Designing a minibinder against the ribonuclease P protein component

This site asks a binder to settle onto a strongly positive surface. The target, the ribonuclease P protein component from Chloroflexota, presents many arginines, with nonpolar and small polar side chains among them. Burying any of those charges costs hydration that the interface must repay.

The target sequence: MKRKYRLSEKEQFQRVRREGRSWSNRLAVLCAQRNDLGHNRYGFAVSRRIGKAVVRNRVKRLLREAIRLRHDTIKPGWDLVFIARGPIRTATFQMVDDAVVELLQRASLLYKNEDTRTDTD

The starting binder, a helical design of 89 residues: MSEEQKLIESLGEFLFEVLMNFGDEPYTDETLDNALDELKKVDLSEMSEKQLRQFILDLTVIAEDYGSEAAKSLAKEAKKAYDKVVAAQ

Predicted complex (target, then binder):
């Protein structure tokens, strides 16, 4: 993920939390704040309580991959922070992907594009 | 900003740090318990709807993921305060 699409500093995460809105499910918390950029920025927080570095790096990879797969369907102009919850430690990619989609839907951050791979095949 | 609002904001930032818990300094169960004890002393009617929503989310995560009975109890109290604020609108 290119650096211009990344939030990595604690102060940036605190600002998104303080000034934006938040949603949670069993696997993750999403904090979202509108920005004045023409693109989104993504931050991923995986607490040391989740596990050792190998586990935390796996969790970060799963969250990043879920975002990468739908990057073009996420509405632009948002700073988004994803925070891993305890149960994500043993989650499959499909579970993580479903959790990310649910949060983005509840936040109204996905374009309605269920027909992008159209019926015309 | 009032003394009470400064405390509320500081506690809110701390609880969110607990959820993020990255960086060099770990948050211990003792420091979390101390913050929850301070939160018990706060007058919940001093919190805005947004503050209550944020505390409810953070306390619920802490209660469920960290097994904190204090956070669970505080989340219930914050939800009661939140319901009153919403009902008054």
């Amino acid at each position: 993920m290119k650096r211009k699409y990344r939030l990595s500093e604690k102060e940036q995460f605190q600002r998104v939390r303080r000034e934006g809105r938040s949603w949670s499910n069993r696997l993750a918390v999403l904090c979202a704040q509108r920005n004045d950029l023409g693109h989104n920025r993504y931050g991923f927080a995986v607490s040391r309580r989740i596990g050792k570095a190998v586990v935390r790096n796996r969790v970060k990879r799963l969250l990043r991959e879920a975002i990468r797969l739908r990057h073009d369907t996420i509405k632009p102009g948002w700073d988004l922070v994803f925070i891993a919850r305890g149960p994500i430690r043993t989650a499959t990619f499909q579970m993580v992907d479903d959790a990310v989609v649910e949060l983005l839907q509840r936040a109204s951050l996905l374009y309605k594009n269920e027909d992008t791979r159209t019926d015309t095949d | 900003m009032s003394e009470e609002q400064k405390l509320i904001e500081s506690l809110g930032e701390f609880l969110f740090e607990v959820l993020m818990n990255f960086g060099d300094e770990p948050y211990t169960d003792e420091t979390l318990d101390n913050a929850l004890d301070e939160l018990k002393k706060v007058d919940l009617s001093e919190m805005s709807e947004k503050q209550l929503r944020q505390f409810i989310l953070d306390l619920t995560v802490i209660a469920e993921d960290y097994g904190s009975e204090a956070a669970k109890s505080l989340a219930k109290e914050a939800k009661k305060a939140y319901d009153k604020v919403v009902a008054a609108q």

Every structure and outcome here is a model's prediction, and none is a laboratory measurement. Each step mutates the working design, meaning the best so far. Mutations always refer to the binder.

Step 1 combines F16V and E17I in helix 1, and the variant is predicted to bind far more weakly than the working design. The ring of F16 lies against the target's F13, Q14, R17, C31 and I83, whereas valine reaches only R17. Isoleucine cannot make E17's hydrogen bond to target Q14. Either loss could matter.

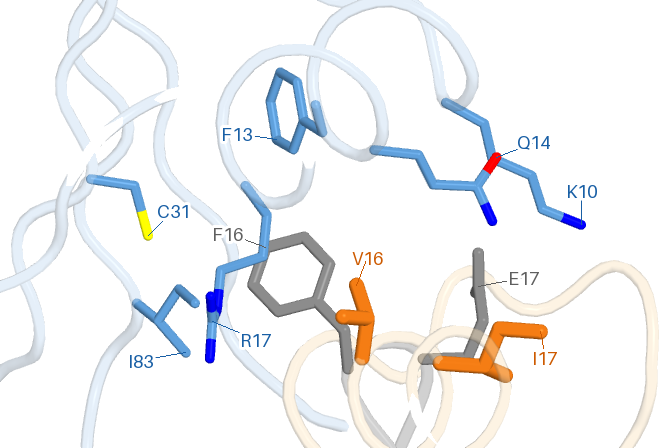
F16V and E17I near target K10, F13, Q14, R17, C31 and I83, with old side chains gray, new ones orange and target residues blue. Each close-up shows one of several predicted models, with close polar atoms joined by dashes; the text follows the consensus of the predictions, so the two can differ.

Step 2 introduces M20E in helix 1 and K50V in helix 3, and the target is expected to find this a much looser partner. Methionine rests against target F13, Q14 and A45, while glutamate only grazes that area, perhaps because its charge prefers water. Valine gives up K50's hydrogen bonds to the target backbone at R18 and E19.

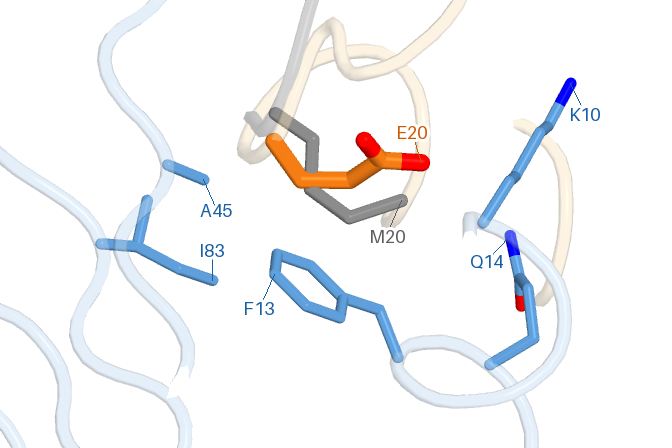
M20E beside target K10, F13, Q14, A45 and I83.

In step 3, N21R with L57P loses heavily on predicted affinity. In the working design, N21 makes a backbone hydrogen bond with target R48, and L57, in helix 3, covers the target's strand residues S22, W23, S24 and V29. The model cannot place the variant reliably. Proline may disrupt the helix, and arginine adds charge near a positive surface.

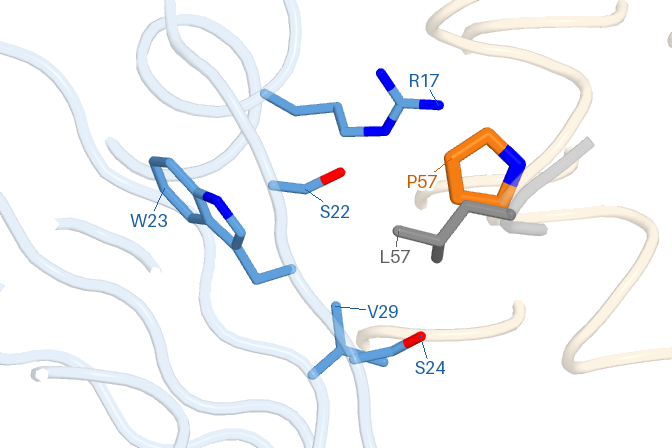
L57P with target R17, S22, W23, S24 and V29.

Step 4 pairs the loop mutation G23K with L57Q, giving a weaker predicted binder. The backbone hydrogen bond from G23 to target R48 disappears, and lysine scarcely meets that arginine. Glutamine exchanges leucine's broad contact for a hydrogen bond to target S22, plausibly a poor trade.

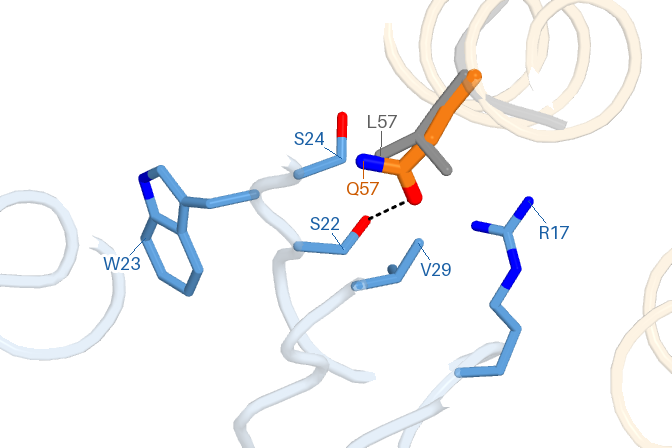
L57Q with target R17, S22, W23, S24 and V29.

With K50R and D65I, both in helix 3, step 5 should offer the target a far looser partner. Arginine keeps the bond to the target's R18 backbone but not to E19. D65 forms a salt bridge with target R85 and a hydrogen bond to the G86 backbone. Isoleucine can do neither, and its new contacts with target S47, R49 and I50 apparently do not compensate.

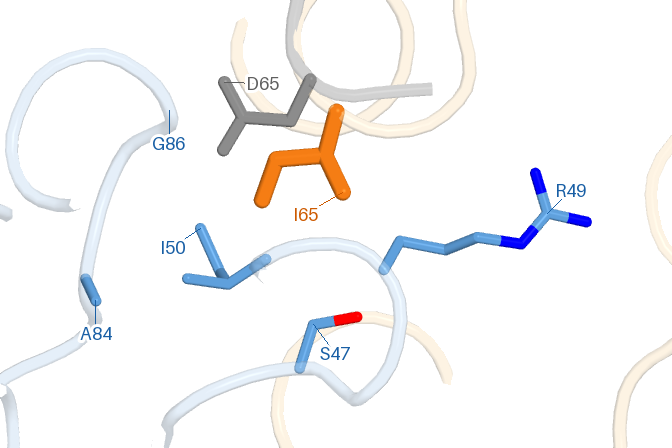
D65I near target S47, R49, I50, A84 and G86, with the old binder laid onto the new pose.

Step 6 makes V61A alone, and modelled affinity falls sharply. This helix 3 valine leans against target R85, and with alanine the binding arrangement becomes uncertain. Arginine has a hydrocarbon stretch beneath its charged tip, and valine probably supplies a nonpolar support that alanine is too short to provide.

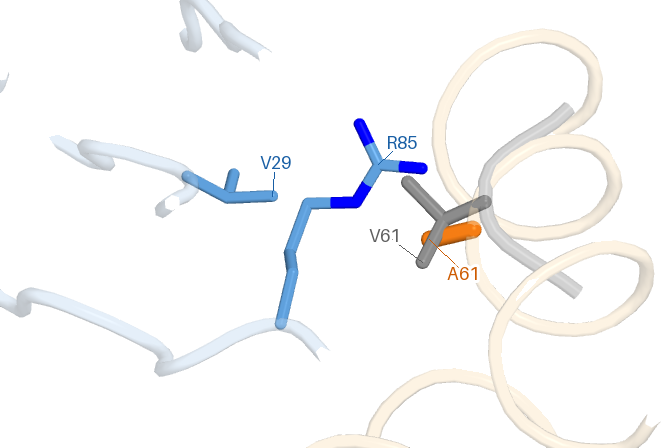
V61A with target V29 and R85.

The M20Y and D65L variant of step 7 is computed to be a much weaker binder. Tyrosine keeps target F13 and A45 and reaches V81 and I83, but binder F16 loses C31 and I83, which suggests crowding. Leucine touches target I50 while abandoning D65's bonds to R85 and G86. The two effects cannot be separated.

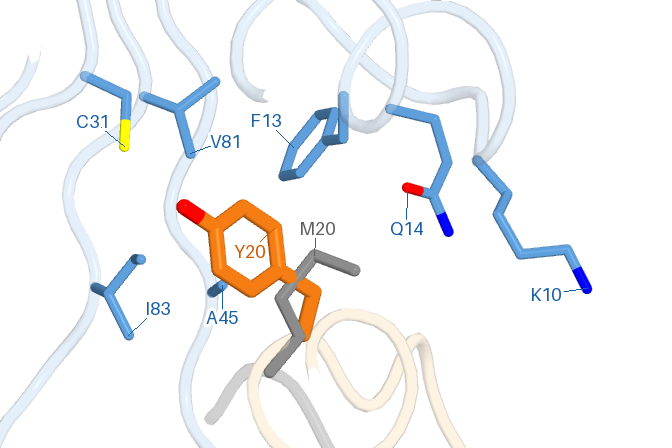
M20Y among target K10, F13, Q14, C31, A45, V81 and I83.

Step 8 introduces L57W, which is predicted to loosen the partnership greatly. Leucine's contact with target S22, W23, S24 and V29 gives way to a complex the model cannot settle. Tryptophan is also hydrophobic, so its bulk is the likelier problem.

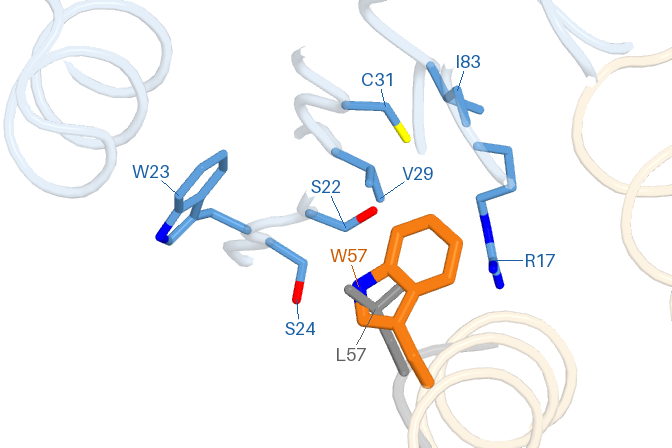
L57W with target R17, S22, W23, S24, V29, C31 and I83.

In step 9, E13V with L19A, both in helix 1, loses badly on computed affinity. E13 touches target Q14 and shares a hydrogen bond with it involving backbone, while L19 only brushes target S47 and I83. No dependable placement emerges. Removing an acid and shrinking a leucine that may support the binder's fold are both possible causes.

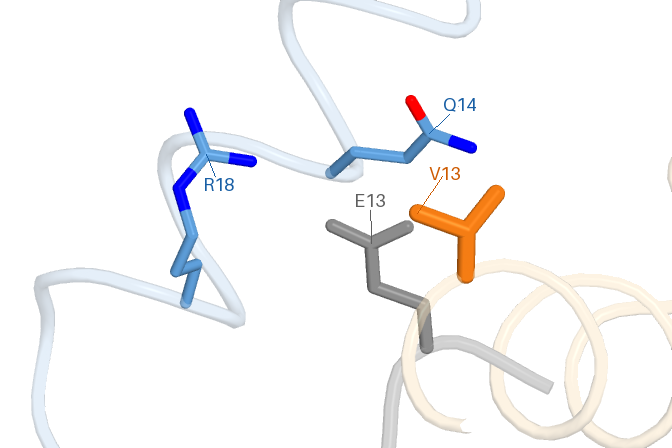
E13V beside target Q14 and R18.

Step 10 makes F16L alone, and predicted binding is weaker. Leucine retains target Q14 and R17 but misses F13, C31 and I83, and binder E17 loses its hydrogen bond to Q14. Like valine earlier, it seems unable to span the patch that the aromatic ring covers.

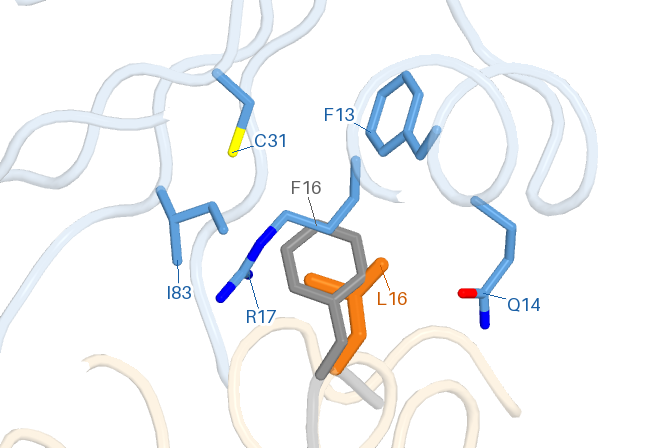
F16L with target F13, Q14, R17, C31 and I83.

Step 11 introduces Q54D and Y66R in helix 3, and the target is expected to find this a tighter partner. Aspartate loses glutamine's hydrogen bonds to target R17 but stays against it, where a negative charge may help. R66 touches target R49 as tyrosine did, now bringing like charges together, and binder D29 loses its salt bridge there. Elsewhere, M20 gains target I83, F22 gains K10, and N21 trades its backbone bond with R48 for a hydrogen bond to S47. These mixed changes do not clearly explain the gain, and neither mutation can take sole credit. Both enter the working design.

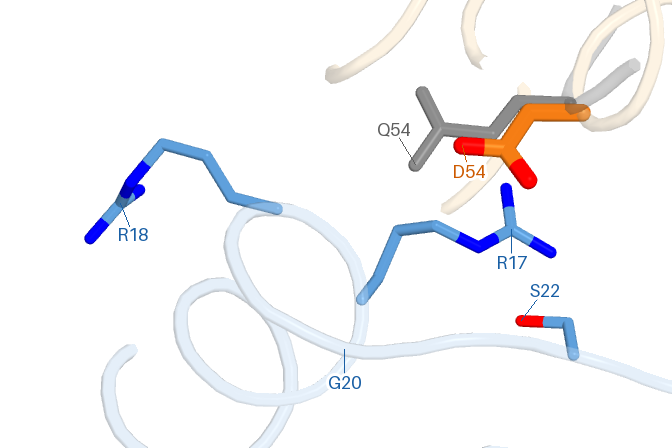
Q54D near target R17, R18, G20 and S22.

In step 12, L57V with E64I falls far behind this new working design in predicted affinity. The variant has no trustworthy docked position. Valine shortens the side chain facing the target's strand at S22 to S24, and isoleucine removes the acid with which E64 bridges to target R85. Both may contribute.

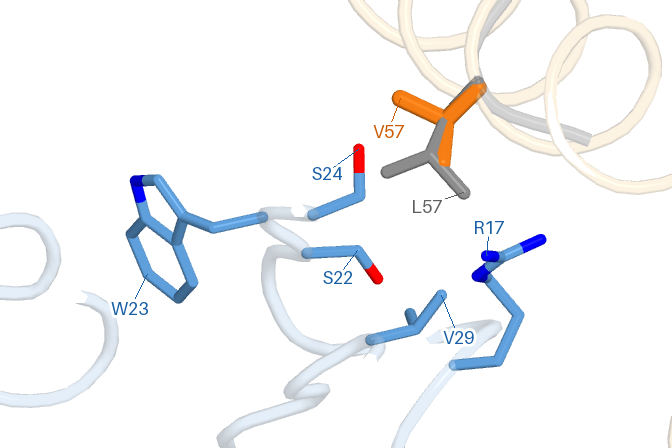
L57V, laid onto the earlier design's pose, with target R17, S22, W23, S24 and V29.

Step 13 combines M20K and D54E, yielding a far weaker modelled binder whose placement is unresolved. Lysine puts a charge where methionine meets the target's nonpolar F13, A45 and I83, which is probably costly. Glutamate lengthens the acid beside target R17, with an effect that this pairing leaves unknown.

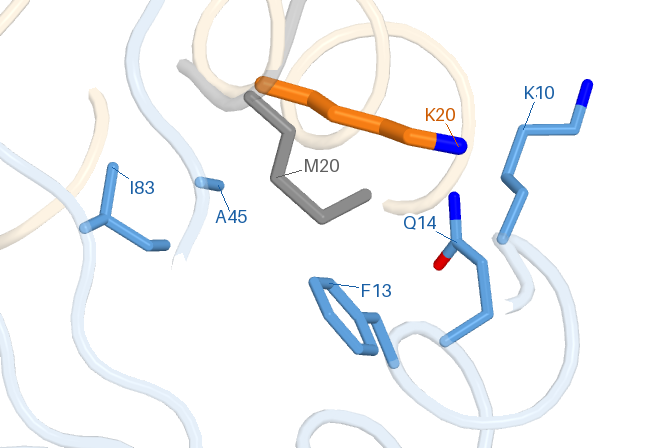
M20K, laid onto the earlier design's pose, with target K10, F13, Q14, A45 and I83.

Step 14 brings in M20D and R53E, and the prediction is a much looser partner. Binder R53, in helix 3, sits near target R21, so reversing its charge looks sensible on paper. However, aspartate replaces methionine at the nonpolar patch, and the model finds no convincing complex. Any benefit from R53E could be masked.

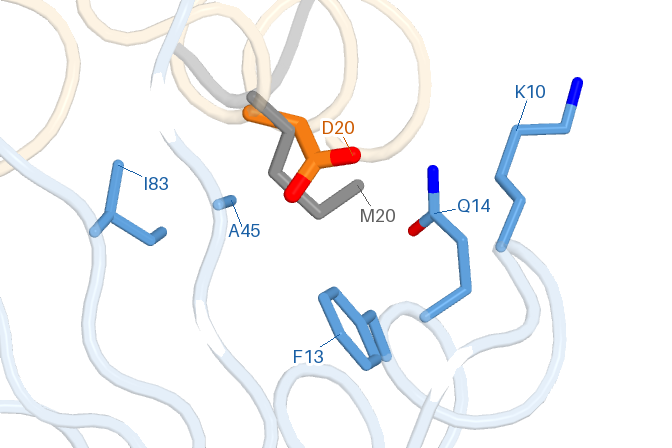
M20D, laid onto the earlier design's pose, with target K10, F13, Q14, A45 and I83.

In step 15, F22G wins on predicted affinity. This loop phenylalanine touches target K10 and F13, whereas glycine makes a backbone-to-backbone hydrogen bond with target R48. Binder D24 also meets R48, Y27 hydrogen-bonds to K10, and D29 regains its salt bridge with R49, although N21 loses its hold on S47. Glycine's freedom probably lets the loop adopt a better-fitting shape. F22G joins the working design.

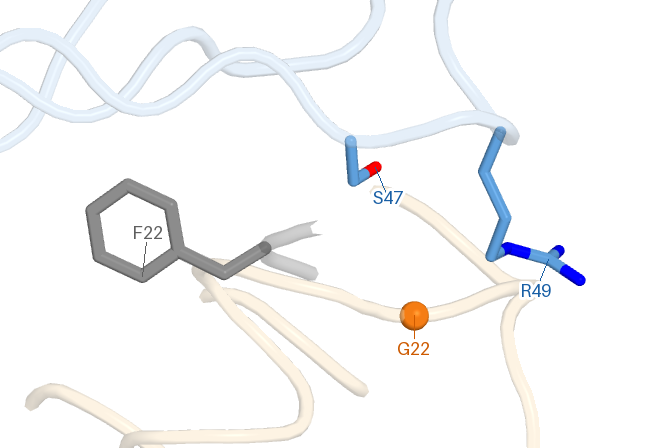
F22G near target S47 and R49, with the old binder laid onto the new pose.

The N21Q and L57N variant of step 16 is predicted to bind far more weakly. Glutamine, like asparagine before it, only skims the target. N57 offers a hydrogen bond to target S24 in place of leucine's broad contact. The bonds from binder G22, Y27 and D29 also vanish, despite a new salt bridge between E17 and target K10.

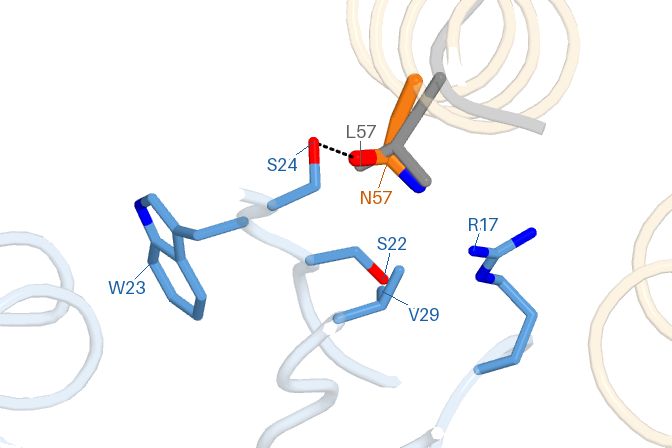
L57N with target R17, S22, W23, S24 and V29.

Step 17 makes L57F, and the target should find it a looser partner. The ring touches the same target residues as leucine, but binder L19 loses I83, G22 loses its bond with R48, and D65 lies less closely against R85. The extra bulk may shift the whole binder, so a preserved local contact can hide costs elsewhere.

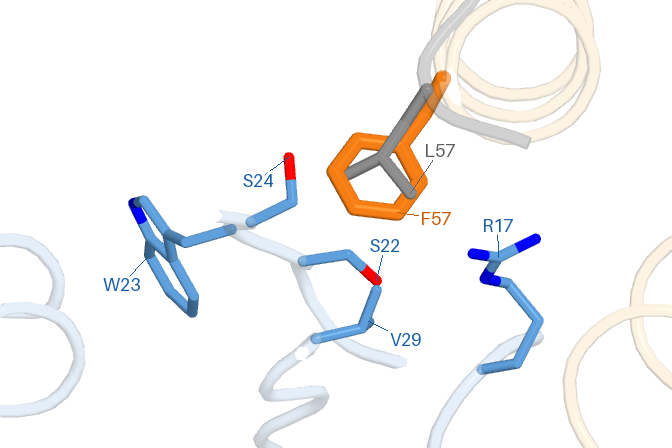
L57F with target R17, S22, W23, S24 and V29.

In step 18, E13R with N21F loses by a wide margin on computed affinity. Before mutation, E13 holds target Q14 and N21 hardly reaches S47. Afterwards the model cannot position the binder with confidence. Charge reversal near this basic surface is a plausible cause, though the new ring could also disturb the adjoining loop.

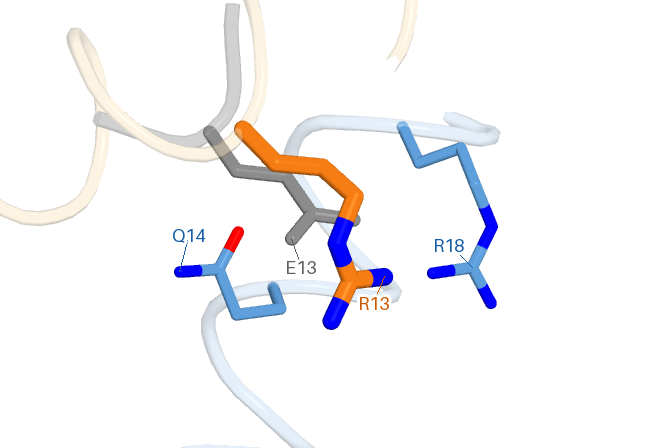
E13R beside target Q14 and R18.

The best design overall carries F22G, Q54D and Y66R. It is predicted to bind far better than the start, with a confidently modelled interface.

Its sequence: MSEEQKLIESLGEFLFEVLMNGGDEPYTDETLDNALDELKKVDLSEMSEKQLRDFILDLTVIAEDRGSEAAKSLAKEAKKAYDKVVAAQ

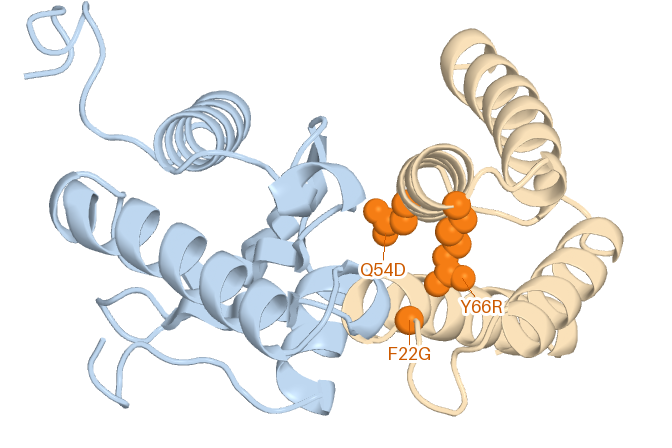
The whole final complex, with the target pale blue, the binder pale orange and side chains that differ from the start as orange spheres.

For this target, the predictions favor closely fitted nonpolar side chains surrounded by acids. Binder position 16 wants phenylalanine to span the target's F13, C31 and I83. Position 57 wants leucine against S22, W23, S24 and V29, and position 61 wants valine against R85. Methionine looks best at position 20, beside target F13, A45 and I83, although every alternative came with a second mutation.

Around these, the favored design pairs binder D58 with target R17, D24 with R48, D29 with R49, and E64 and D65 with R85, while E13 and E17 hold Q14. Glycine at position 22 appears to let the loop backbone meet target R48. D54 and R66 are supported only as a pair.

The predictions argue against shrinking positions 16 or 61 and against aromatic rings at 57. Less directly, they discourage charge at 20, proline or polar residues at 57, and replacing the acids that face the target's R85 with hydrocarbon.